Designing a minibinder against a BLUF domain-containing protein

The target sequence comes from a BLUF domain-containing protein of Pseudomonadota: MDMSDLACWMYISRATILREDADQAIDAIVAVSRPRNAALQITGALVFSGDSFAQAIEGPAEAVAELRALIARDMRHAELMTVADGEQSSRDFASWSLAYSGTAHFVAREIERIRAAIHSEPYHSQRDLRRLLGELSS

The starting binder has 80 residues: NDKELKEFYKEIIKKLKKKIDILDEELDDFLDEHPDEENSKERSEEDEEAFEQLMKAFAKAQKLLKKALKKLKEVEEEDQ

Co-folded model of the target and the binder:
Amino acid sequence: MDMSDLACWMYISRATILREDADQAIDAIVAVSRPRNAALQITGALVFSGDSFAQAIEGPAEAVAELRALIARDMRHAELMTVADGEQSSRDFASWSLAYSGTAHFVAREIERIRAAIHSEPYHSQRDLRRLLGELSS
Amino acid sequence: NDKELKEFYKEIIKKLKKKIDILDEELDDFLDEHPDEENSKERSEEDEEAFEQLMKAFAKAQKLLKKALKKLKEVEEEDQ
């Protein structure tokens, strides 16, 4: 059996990118991430709300762990908070994509609501972030 | 002709941006009306489904906008 341990990691972080640089910075992130994640068999979704990043990555456990370490030291964001991690039985995403980049108030508000509840309502935070990323990526 | 095609995509983009703003506002209003963080209790199943349908509509409009922006860019590059 070709058993790759399928792992996931979901996080929210605060962007350190100036708003005037956001389009260029997001384009640069996608240009590097799309081919790298495809080569690593990483699927998932990235959201940028103007103030925050939110992302799910899923794939082989070793690849997810390696990418998580790279993301954790990326200077384009700070205050990284893990929403969920662990093993998964199946993928939620067909590929890796930038699911949303923009300034919609709803997206920013939903991310902040989830962030505020990570510790007090971990199950709801995980469910709600997975739903946000899934719906925006569909 | 290219001028008509550019205007076609510009009009589509304008309509999609307006639709996205309306959906954003509806989603915002939903969050204001259903702020149940205090109890961590779920909204009703009907409310959750409505929220999901609004998110789906928002995501669809975003996808169409991205496609229209790409098409406009392609037409503008051919014109140069």
């Amino acid at each position: 059996m070709d058993m790759s341990d399928l792992a996931c990691w979901m996080y929210i972080s605060r962007a350190t990118i100036l708003r005037e640089d956001a389009d260029q910075a997001i384009d640069a992130i996608v240009a590097v991430s799309r081919p790298r994640n495809a080569a690593l068999q990483i699927t998932g979704a990235l959201v940028f709300s103007g103030d925050s990043f939110a992302q799910a990555i899923e794939g082989p456990a070793e690849a997810v762990a390696e990418l998580r370490a790279l993301i954790a030291r990326d200077m384009r964001h700070a205050e990284l908070m893990t929403v969920a991690d662990g093993e998964q039985s199946s993928r939620d995403f067909a590929s890796w994509s930038l699911a949303y980049s923009g300034t919609a108030h709803f997206v920013a508000r939903e991310i902040e609501r989830i962030r505020a509840a990570i510790h007090s309502e971990p199950y709801h935070s995980q469910r709600d972030l997975r739903r946000l990323l899934g719906e925006l990526s569909s | 002709n290219d001028k008509e095609l550019k205007e076609f995509y510009k009009e589509i983009i304008k309509k999609l941006k307006k639709k996205i703003d309306i959906l954003d506002e509806e989603l915002d209003d939903f969050l204001d009306e259903h702020p149940d963080e205090e109890n961590s209790k779920e909204r009703s199943e009907e409310d959750e489904e409505a929220f999901e349908q609004l998110m789906k509509a928002f995501a669809k409009a975003q996808k169409l906008l991205k496609k229209a922006l790409k098409k406009l860019k392609e037409v503008e590059e051919e014109d140069q």

The binder's two helices, joined by a loop, initially cover a hydrophobic target patch of Y100, A104, F106 and L136, bordered by charged R109, E110, R113, R131 and E135. Residues numbered 98 and above are the target's; lower numbers are the binder's unless marked otherwise. All structures and binding changes here are computed, not measured. Each design is built on and compared with the best so far, called the reference.

What is the call on D24W+D32S+E52S+F58M: keep, cut, or indifferent? D24 hydrogen-bonds to the backbone of H105 and F106, D32 and E52 pair with R109 and R131, and F58 sits on the hydrophobic patch.

Cut; predicted binding worsens sharply. No reliable bound arrangement emerges, perhaps because polar anchors and aromatic packing are removed together.

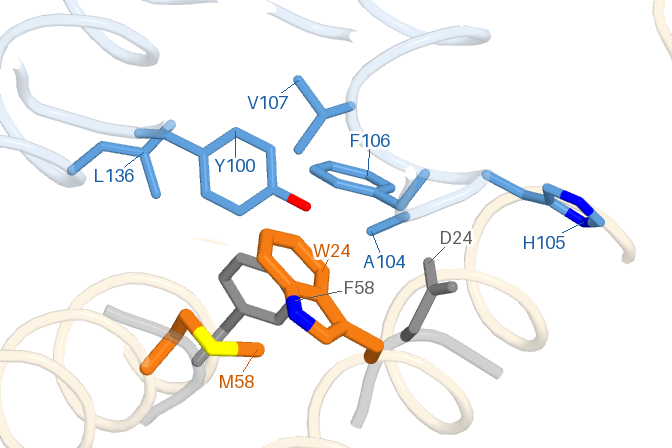
D24W+F58M beside target Y100, H105 and F106, with old side chains gray, new ones orange and target residues blue. In every panel, a dashed line is a polar contact in that particular model; the text counts only contacts that most of the models share.

Does E37Y+K56R+Q62G weaken the modelled interaction? Loop residue E37 has no lasting contact, while on the second helix K56 pairs with E135 and Q62 rests against Y100.

No, the predicted interaction tightens, and this becomes the reference. Y37 hydrogen-bonds to R113 and D128 and lies against E121 and H124. R56 keeps the salt bridge, and G62 lets go of Y100. The tyrosine, offering both a ring and a hydroxyl, is a plausible contributor, though it is not tested alone.

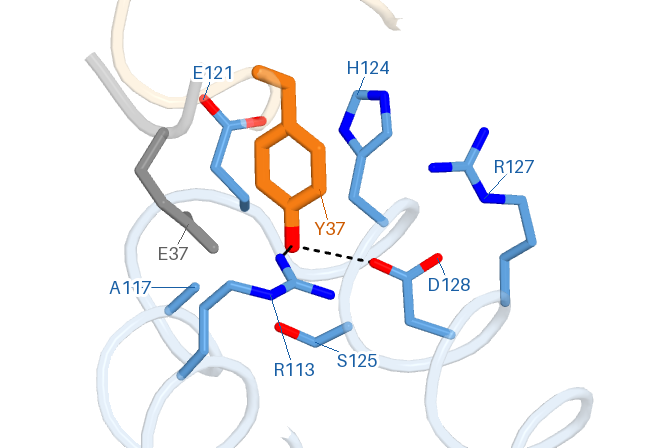
E37Y beside target R113, E121, H124 and D128.

What does D24T+L31I+E48F+R56Q do to the predicted strength of the complex? D24 holds the target backbone, L31 touches R109, and E48 and R56 pair with R131 and E135.

It greatly weakens the modelled complex. T24 touches only A104, I31 adds contact with F106, and F48 and Q56 keep their partners without salt bridges. The lost backbone bonds and charge pairs probably outweigh the added packing.

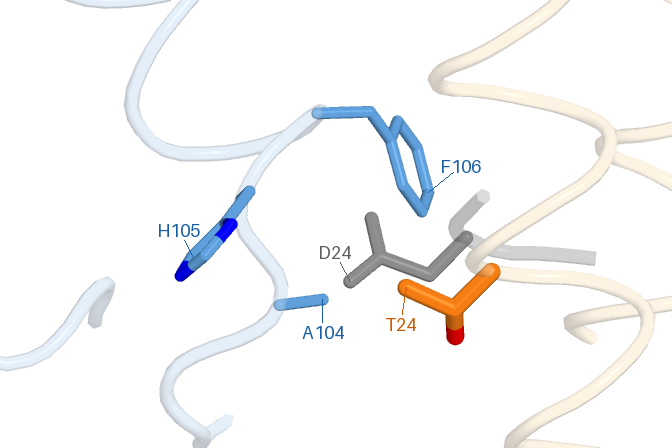
D24T beside target A104, H105 and F106.

Would D24K+F58Y+K63N be predicted to bind better or worse than the reference? D24 and K63 bond to target backbone, the latter at S138, and F58 nestles among Y100, A104, F106, V107 and L136.

Far worse, by prediction. K24 and N63 lose their backbone bonds, while Y58 hydrogen-bonds to Y100 but leaves A104 and V107. H105 and F106 begin a target helix, where exposed amide groups should suit aspartate much better than lysine.

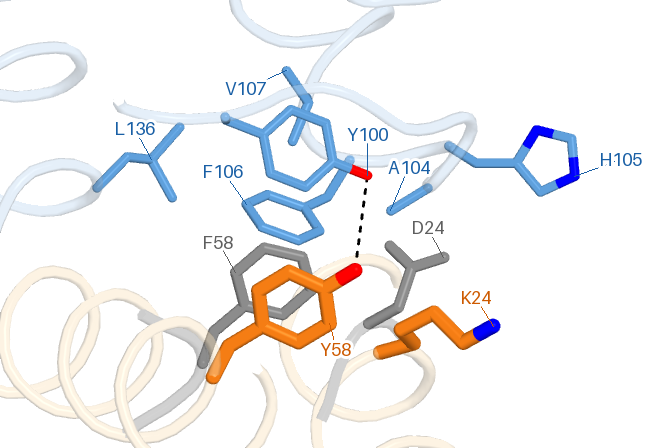
F58Y+D24K beside target Y100, A104, H105 and F106.

Imagine the reference with L27E+D36S+E48A+R56G. L27 lies against F106, and the others form salt bridges with R113, R131 and E135, respectively. How would computed affinity compare?

Predicted affinity is far lower, and the binder's placement becomes uncertain. Putting a charge against F106 while stripping away salt bridges is a likely explanation.

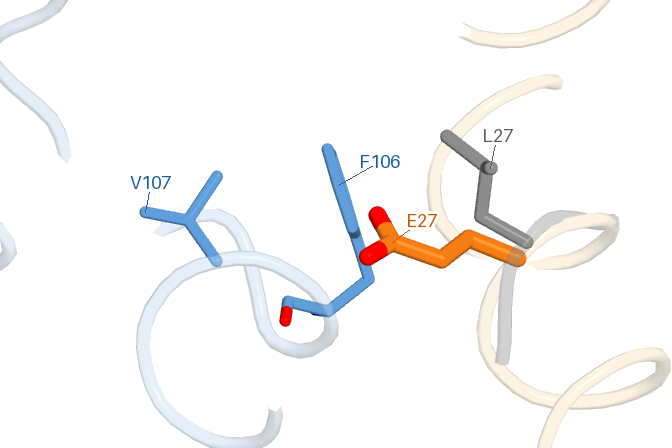
L27E beside target F106 and V107, with the variant laid onto the earlier pose.

Is E48L+F58L+K66F one to keep, cut, or shrug at? E48 pairs with R131, F58 covers the hydrophobic patch, and K66 grazes L98.

A shrug; predicted binding is flat, so the reference stays. The binder shifts, L48 loses the salt bridge, and L58 retains only Y100 and A104. F66 meets the target's I26, D27 and L98, which may offset those losses.

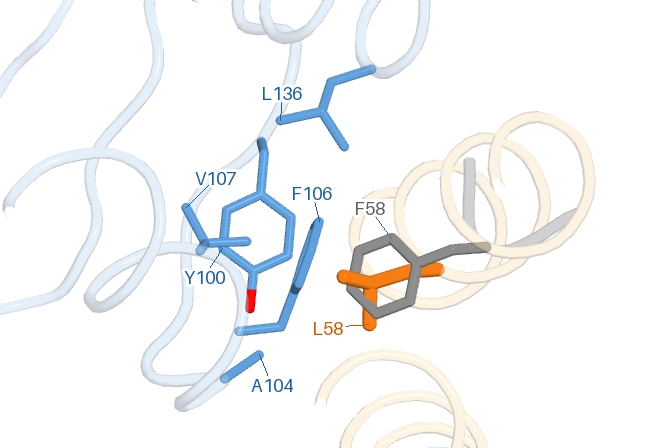
F58L beside target Y100, A104, V107 and L136.

Does L31F+Y37F+F58Y loosen the predicted interaction? L31 touches R109, Y37 bonds to R113 and D128, and F58 occupies the hydrophobic patch.

Yes, the computed interaction is much weaker. F31 adds F106 and E110, but F37, lacking the hydroxyl, loses its hydrogen bonds. Y58 again bonds to Y100 while shedding packing, and D24 loses its bond to F106. A hydroxyl may be useful at 37 and awkward at 58.

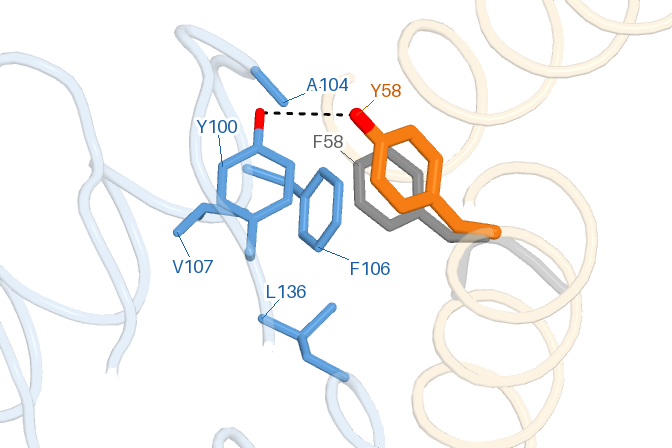
F58Y beside target Y100, F106 and L136.

How does R43W+F51Y+F58L affect the modelled strength of the complex? R43 sits near the similarly charged R113 and R131, F51 touches E110 and R131, and F58 spans the patch.

Nothing notable changes in predicted strength. W43 skims R131, Y51 moves to F106, and L58 reaches only Y100 and A104. Reduced repulsion and a new salt bridge from K66 to target D27 may balance the lost contacts.

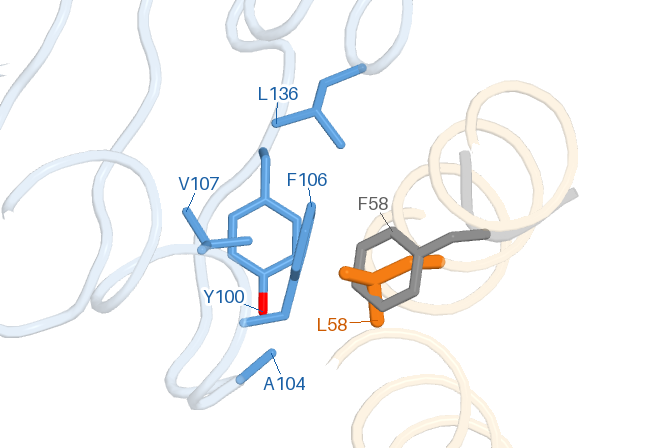
F58L beside target Y100, A104 and F106.

Would Y37H+E48R+K66R be expected to bind better or worse? Y37 bonds to R113 and D128, E48 pairs with R131, and K66 just reaches L98.

It is predicted to bind worse. H37 only brushes E110 and R113, and R48 leaves the interface. R66 bonds to the L98 backbone but approaches the target's positive R34. Lost loop bonds and poorer charge matching could both contribute.

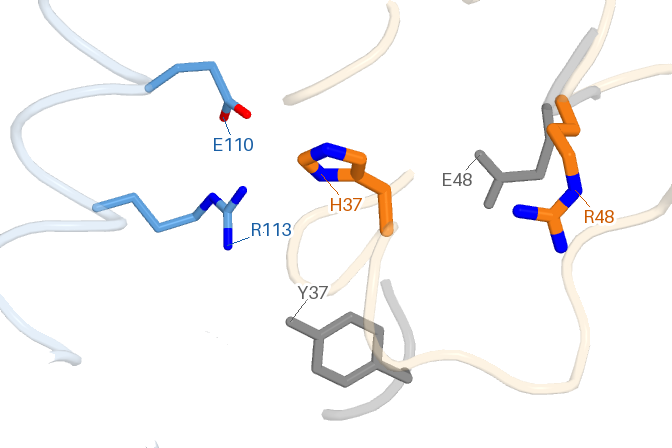
Y37H+E48R beside target E110 and R113, with the old binder laid onto the new pose.

Picture a design differing only by K41D+K66F+L69K+K73R. K66 grazes L98, and the other positions make no lasting contact. How would its modelled affinity compare?

Predicted affinity is higher, and this becomes the reference. In a shifted pose, F66 lies against the target's I26, D27, L98 and S101, K69 pairs with target D23, and R73 pairs with target D27. D41 stays free. Since K66F also appeared in a design with no gain, the new salt bridges may matter, but no mutation is isolated.

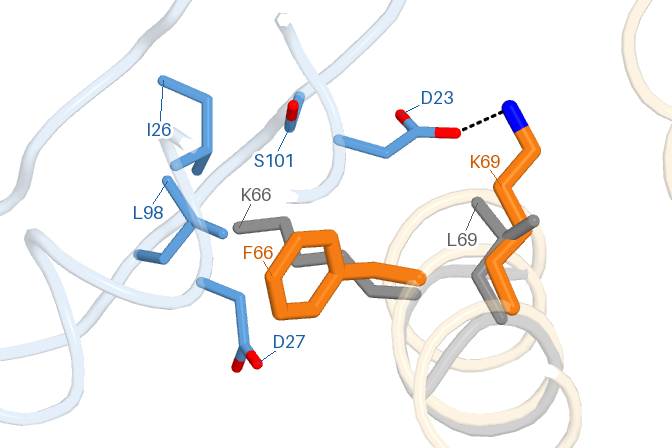
K66F+L69K beside target D23, I26, D27 and L98, with the old binder laid onto the new pose.

Keep, cut, or indifferent for E38D+N39D+F58L+K63N? E38 now pairs with R113 and has backbone hydrogen bonds with R127 and R131. N39 bonds to R127, F58 remains on the patch, and K63 holds the backbone of L136 and S137.

Cut; modelled binding worsens. D38 keeps the salt bridge, but D39 loses its hydrogen bond, L58 covers less, and N63 disengages. F58L was tolerated earlier, so suspicion leans toward the polar changes.

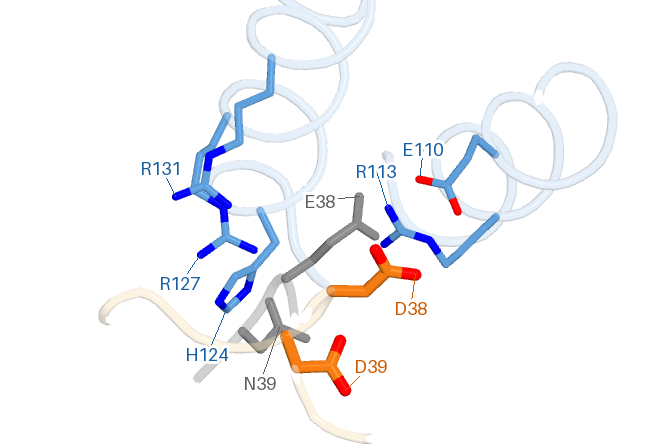
E38D+N39D beside target R113, R127 and R131.

Does N39D+R43W+M55L weaken the computed interaction? N39 bonds to R127, R43 sits near R131, and M55 touches F106, E135 and L136.

Yes, the predicted interaction weakens. D39 and W43 scarcely reach their neighbours, L55 loses L136, and E38 loses its salt bridge. Branched leucine may lack methionine's reach, though N39D, shared with the previous design, is also suspect.

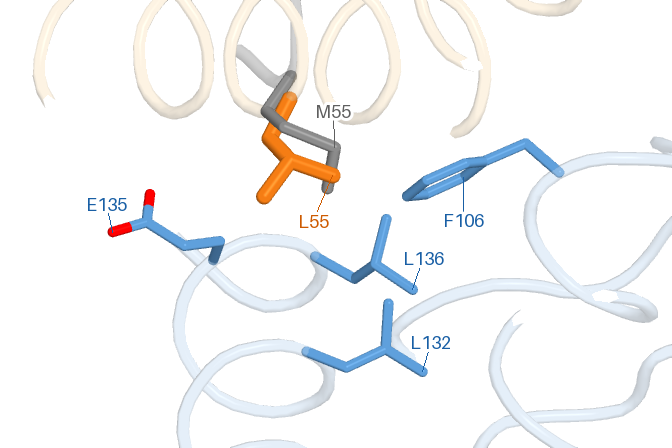
M55L beside target F106, E135 and L136.

What does F8Y+E38D+A59G do to the complex? F8 has no regular target contact, E38 engages R113, R127 and R131, and A59 rests on L136.

It leaves predicted strength about the same. Y8 stays uninvolved, G59 skims A99 and L136, and D38 still holds R113 and R127, suggesting that a shorter acid suffices. N39 loses its hydrogen bond here too, so that loss alone seems insufficient to explain the N39D results.

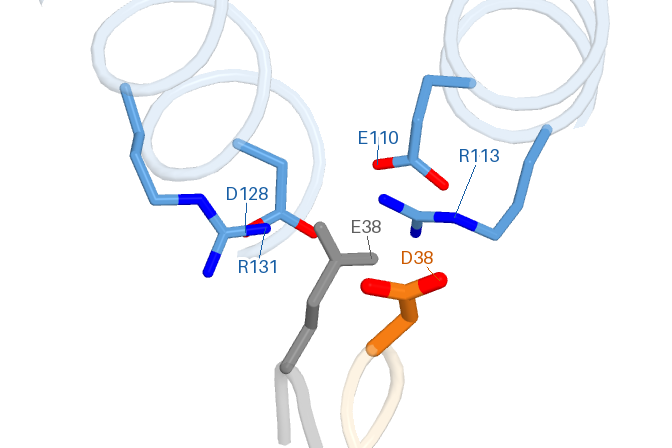
E38D beside target E110, R113, D128 and R131.

Is E38Y+R43W+K63R+F66R predicted to bind better or worse? E38 pairs with R113, R43 neighbours R131, K63 bonds to L136 and S137, and F66 covers the target's I26, D27, L98 and S101.

Worse, according to the prediction. Y38 loses the salt bridge, W43 grazes R131, and R63 bonds to S138 instead. R66 pairs with target D27 but leaves target I26 and S101, while K70 loses its own bridge to that aspartate. The arginine may merely replace an existing charge pair at the cost of packing.

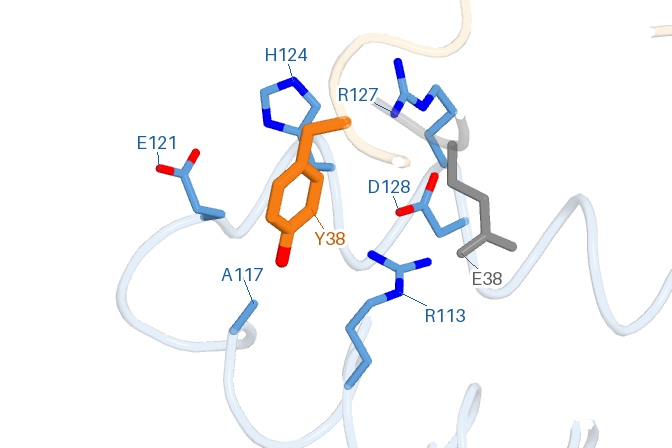
E38Y beside target R113, R127 and D128, with the old binder laid onto the new pose.

Suppose the reference gains L31K+E52K+A59G. L31 touches F106, R109 and E110, E52 has no lasting contact now, and A59 meets L136. How would predicted affinity compare?

Expected affinity is roughly unchanged. K31 keeps F106 and pairs with E110 but nears R113, so attraction and repulsion may cancel. K52 and G59 make only glancing contacts.

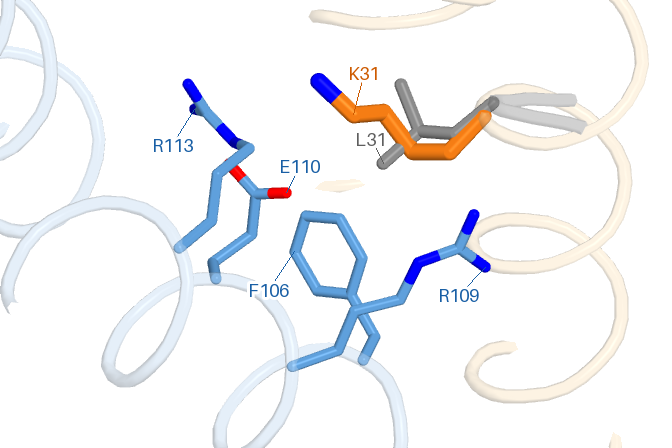
L31K beside target F106, R109, E110 and R113.

What is the verdict on D28I+L31F+F58L+A59G: keep, cut, or indifferent? D28 bonds to H105 and R109, L31 lies against F106, R109 and E110, and F58 and A59 share the patch around L136.

Indifferent; computed binding is flat. I28 still touches H105 and F106, L58 retains Y100, A104 and L136, and F31 and G59 hardly engage. The contacts do not explain why losing D28's polar bonds costs so little.

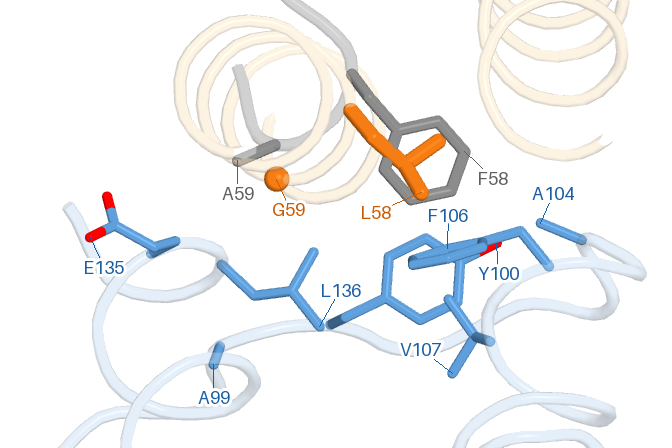
F58L+A59G beside target A99, Y100, A104 and L136.

Does F51L+M55E+K69L+R73H weaken the modelled interaction? F51 and M55 both lean on F106, M55 also meets E135 and L136, and K69 and R73 pair with target D23 and D27.

Yes, predicted binding falls steeply, with no dependable pose. Glutamate at 55 would face hydrophobic residues and the negative E135, a likely mismatch compounded by removing the positive charges at 69 and 73.

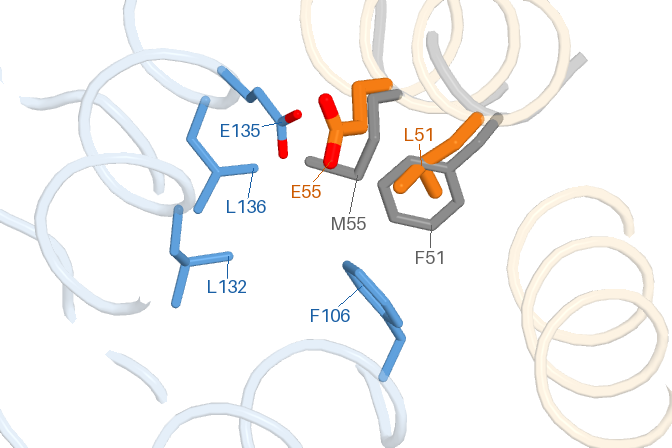
M55E+F51L beside target F106, E135 and L136, with the variant laid onto the earlier pose.

The best design combines E37Y+K56R+Q62G with K41D+K66F+L69K+K73R, has a confidently modelled interface, and is predicted to bind far better than the start: NDKELKEFYKEIIKKLKKKIDILDEELDDFLDEHPDYENSDERSEEDEEAFEQLMRAFAKAGKLLFKAKKKLREVEEEDQ

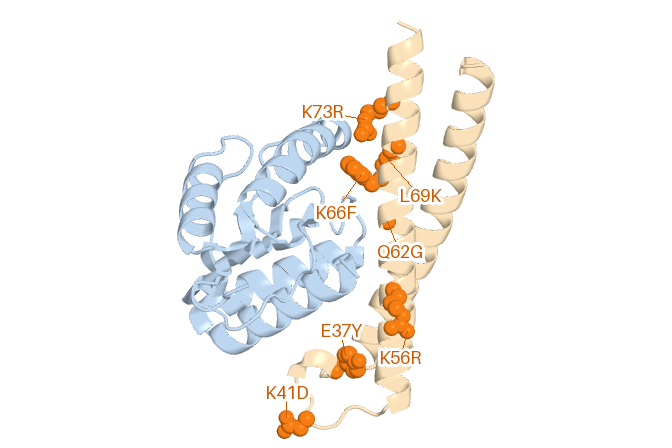
The whole final complex, with the target pale blue, the binder pale orange and side chains that differ from the start as orange spheres.

What does this target want from a binder? Because mutations come in groups, each preference is an inference. The predictions favor aspartate at 24 against the H105 and F106 backbone, and hydrophobic L27, F51 and M55 around F106. Position 58 suits phenylalanine and often tolerates leucine. Farther along that helix, they favor K63 for backbone bonds, an aromatic ring at 66 against target I26 and L98, and positive residues at 69, 70 and 73 facing target D23 and D27. In the loop, an acid at 38 and asparagine at 39 suit the target's arginines, while Y37 makes no lasting contact in the final pose.

Positions 28, 31 and 59 appear more forgiving. The predictions disfavor designs that replace D24 or K63, put tyrosine at 58 or aspartate at 39, or bring an acid into the hydrophobic centre at 27 or 55.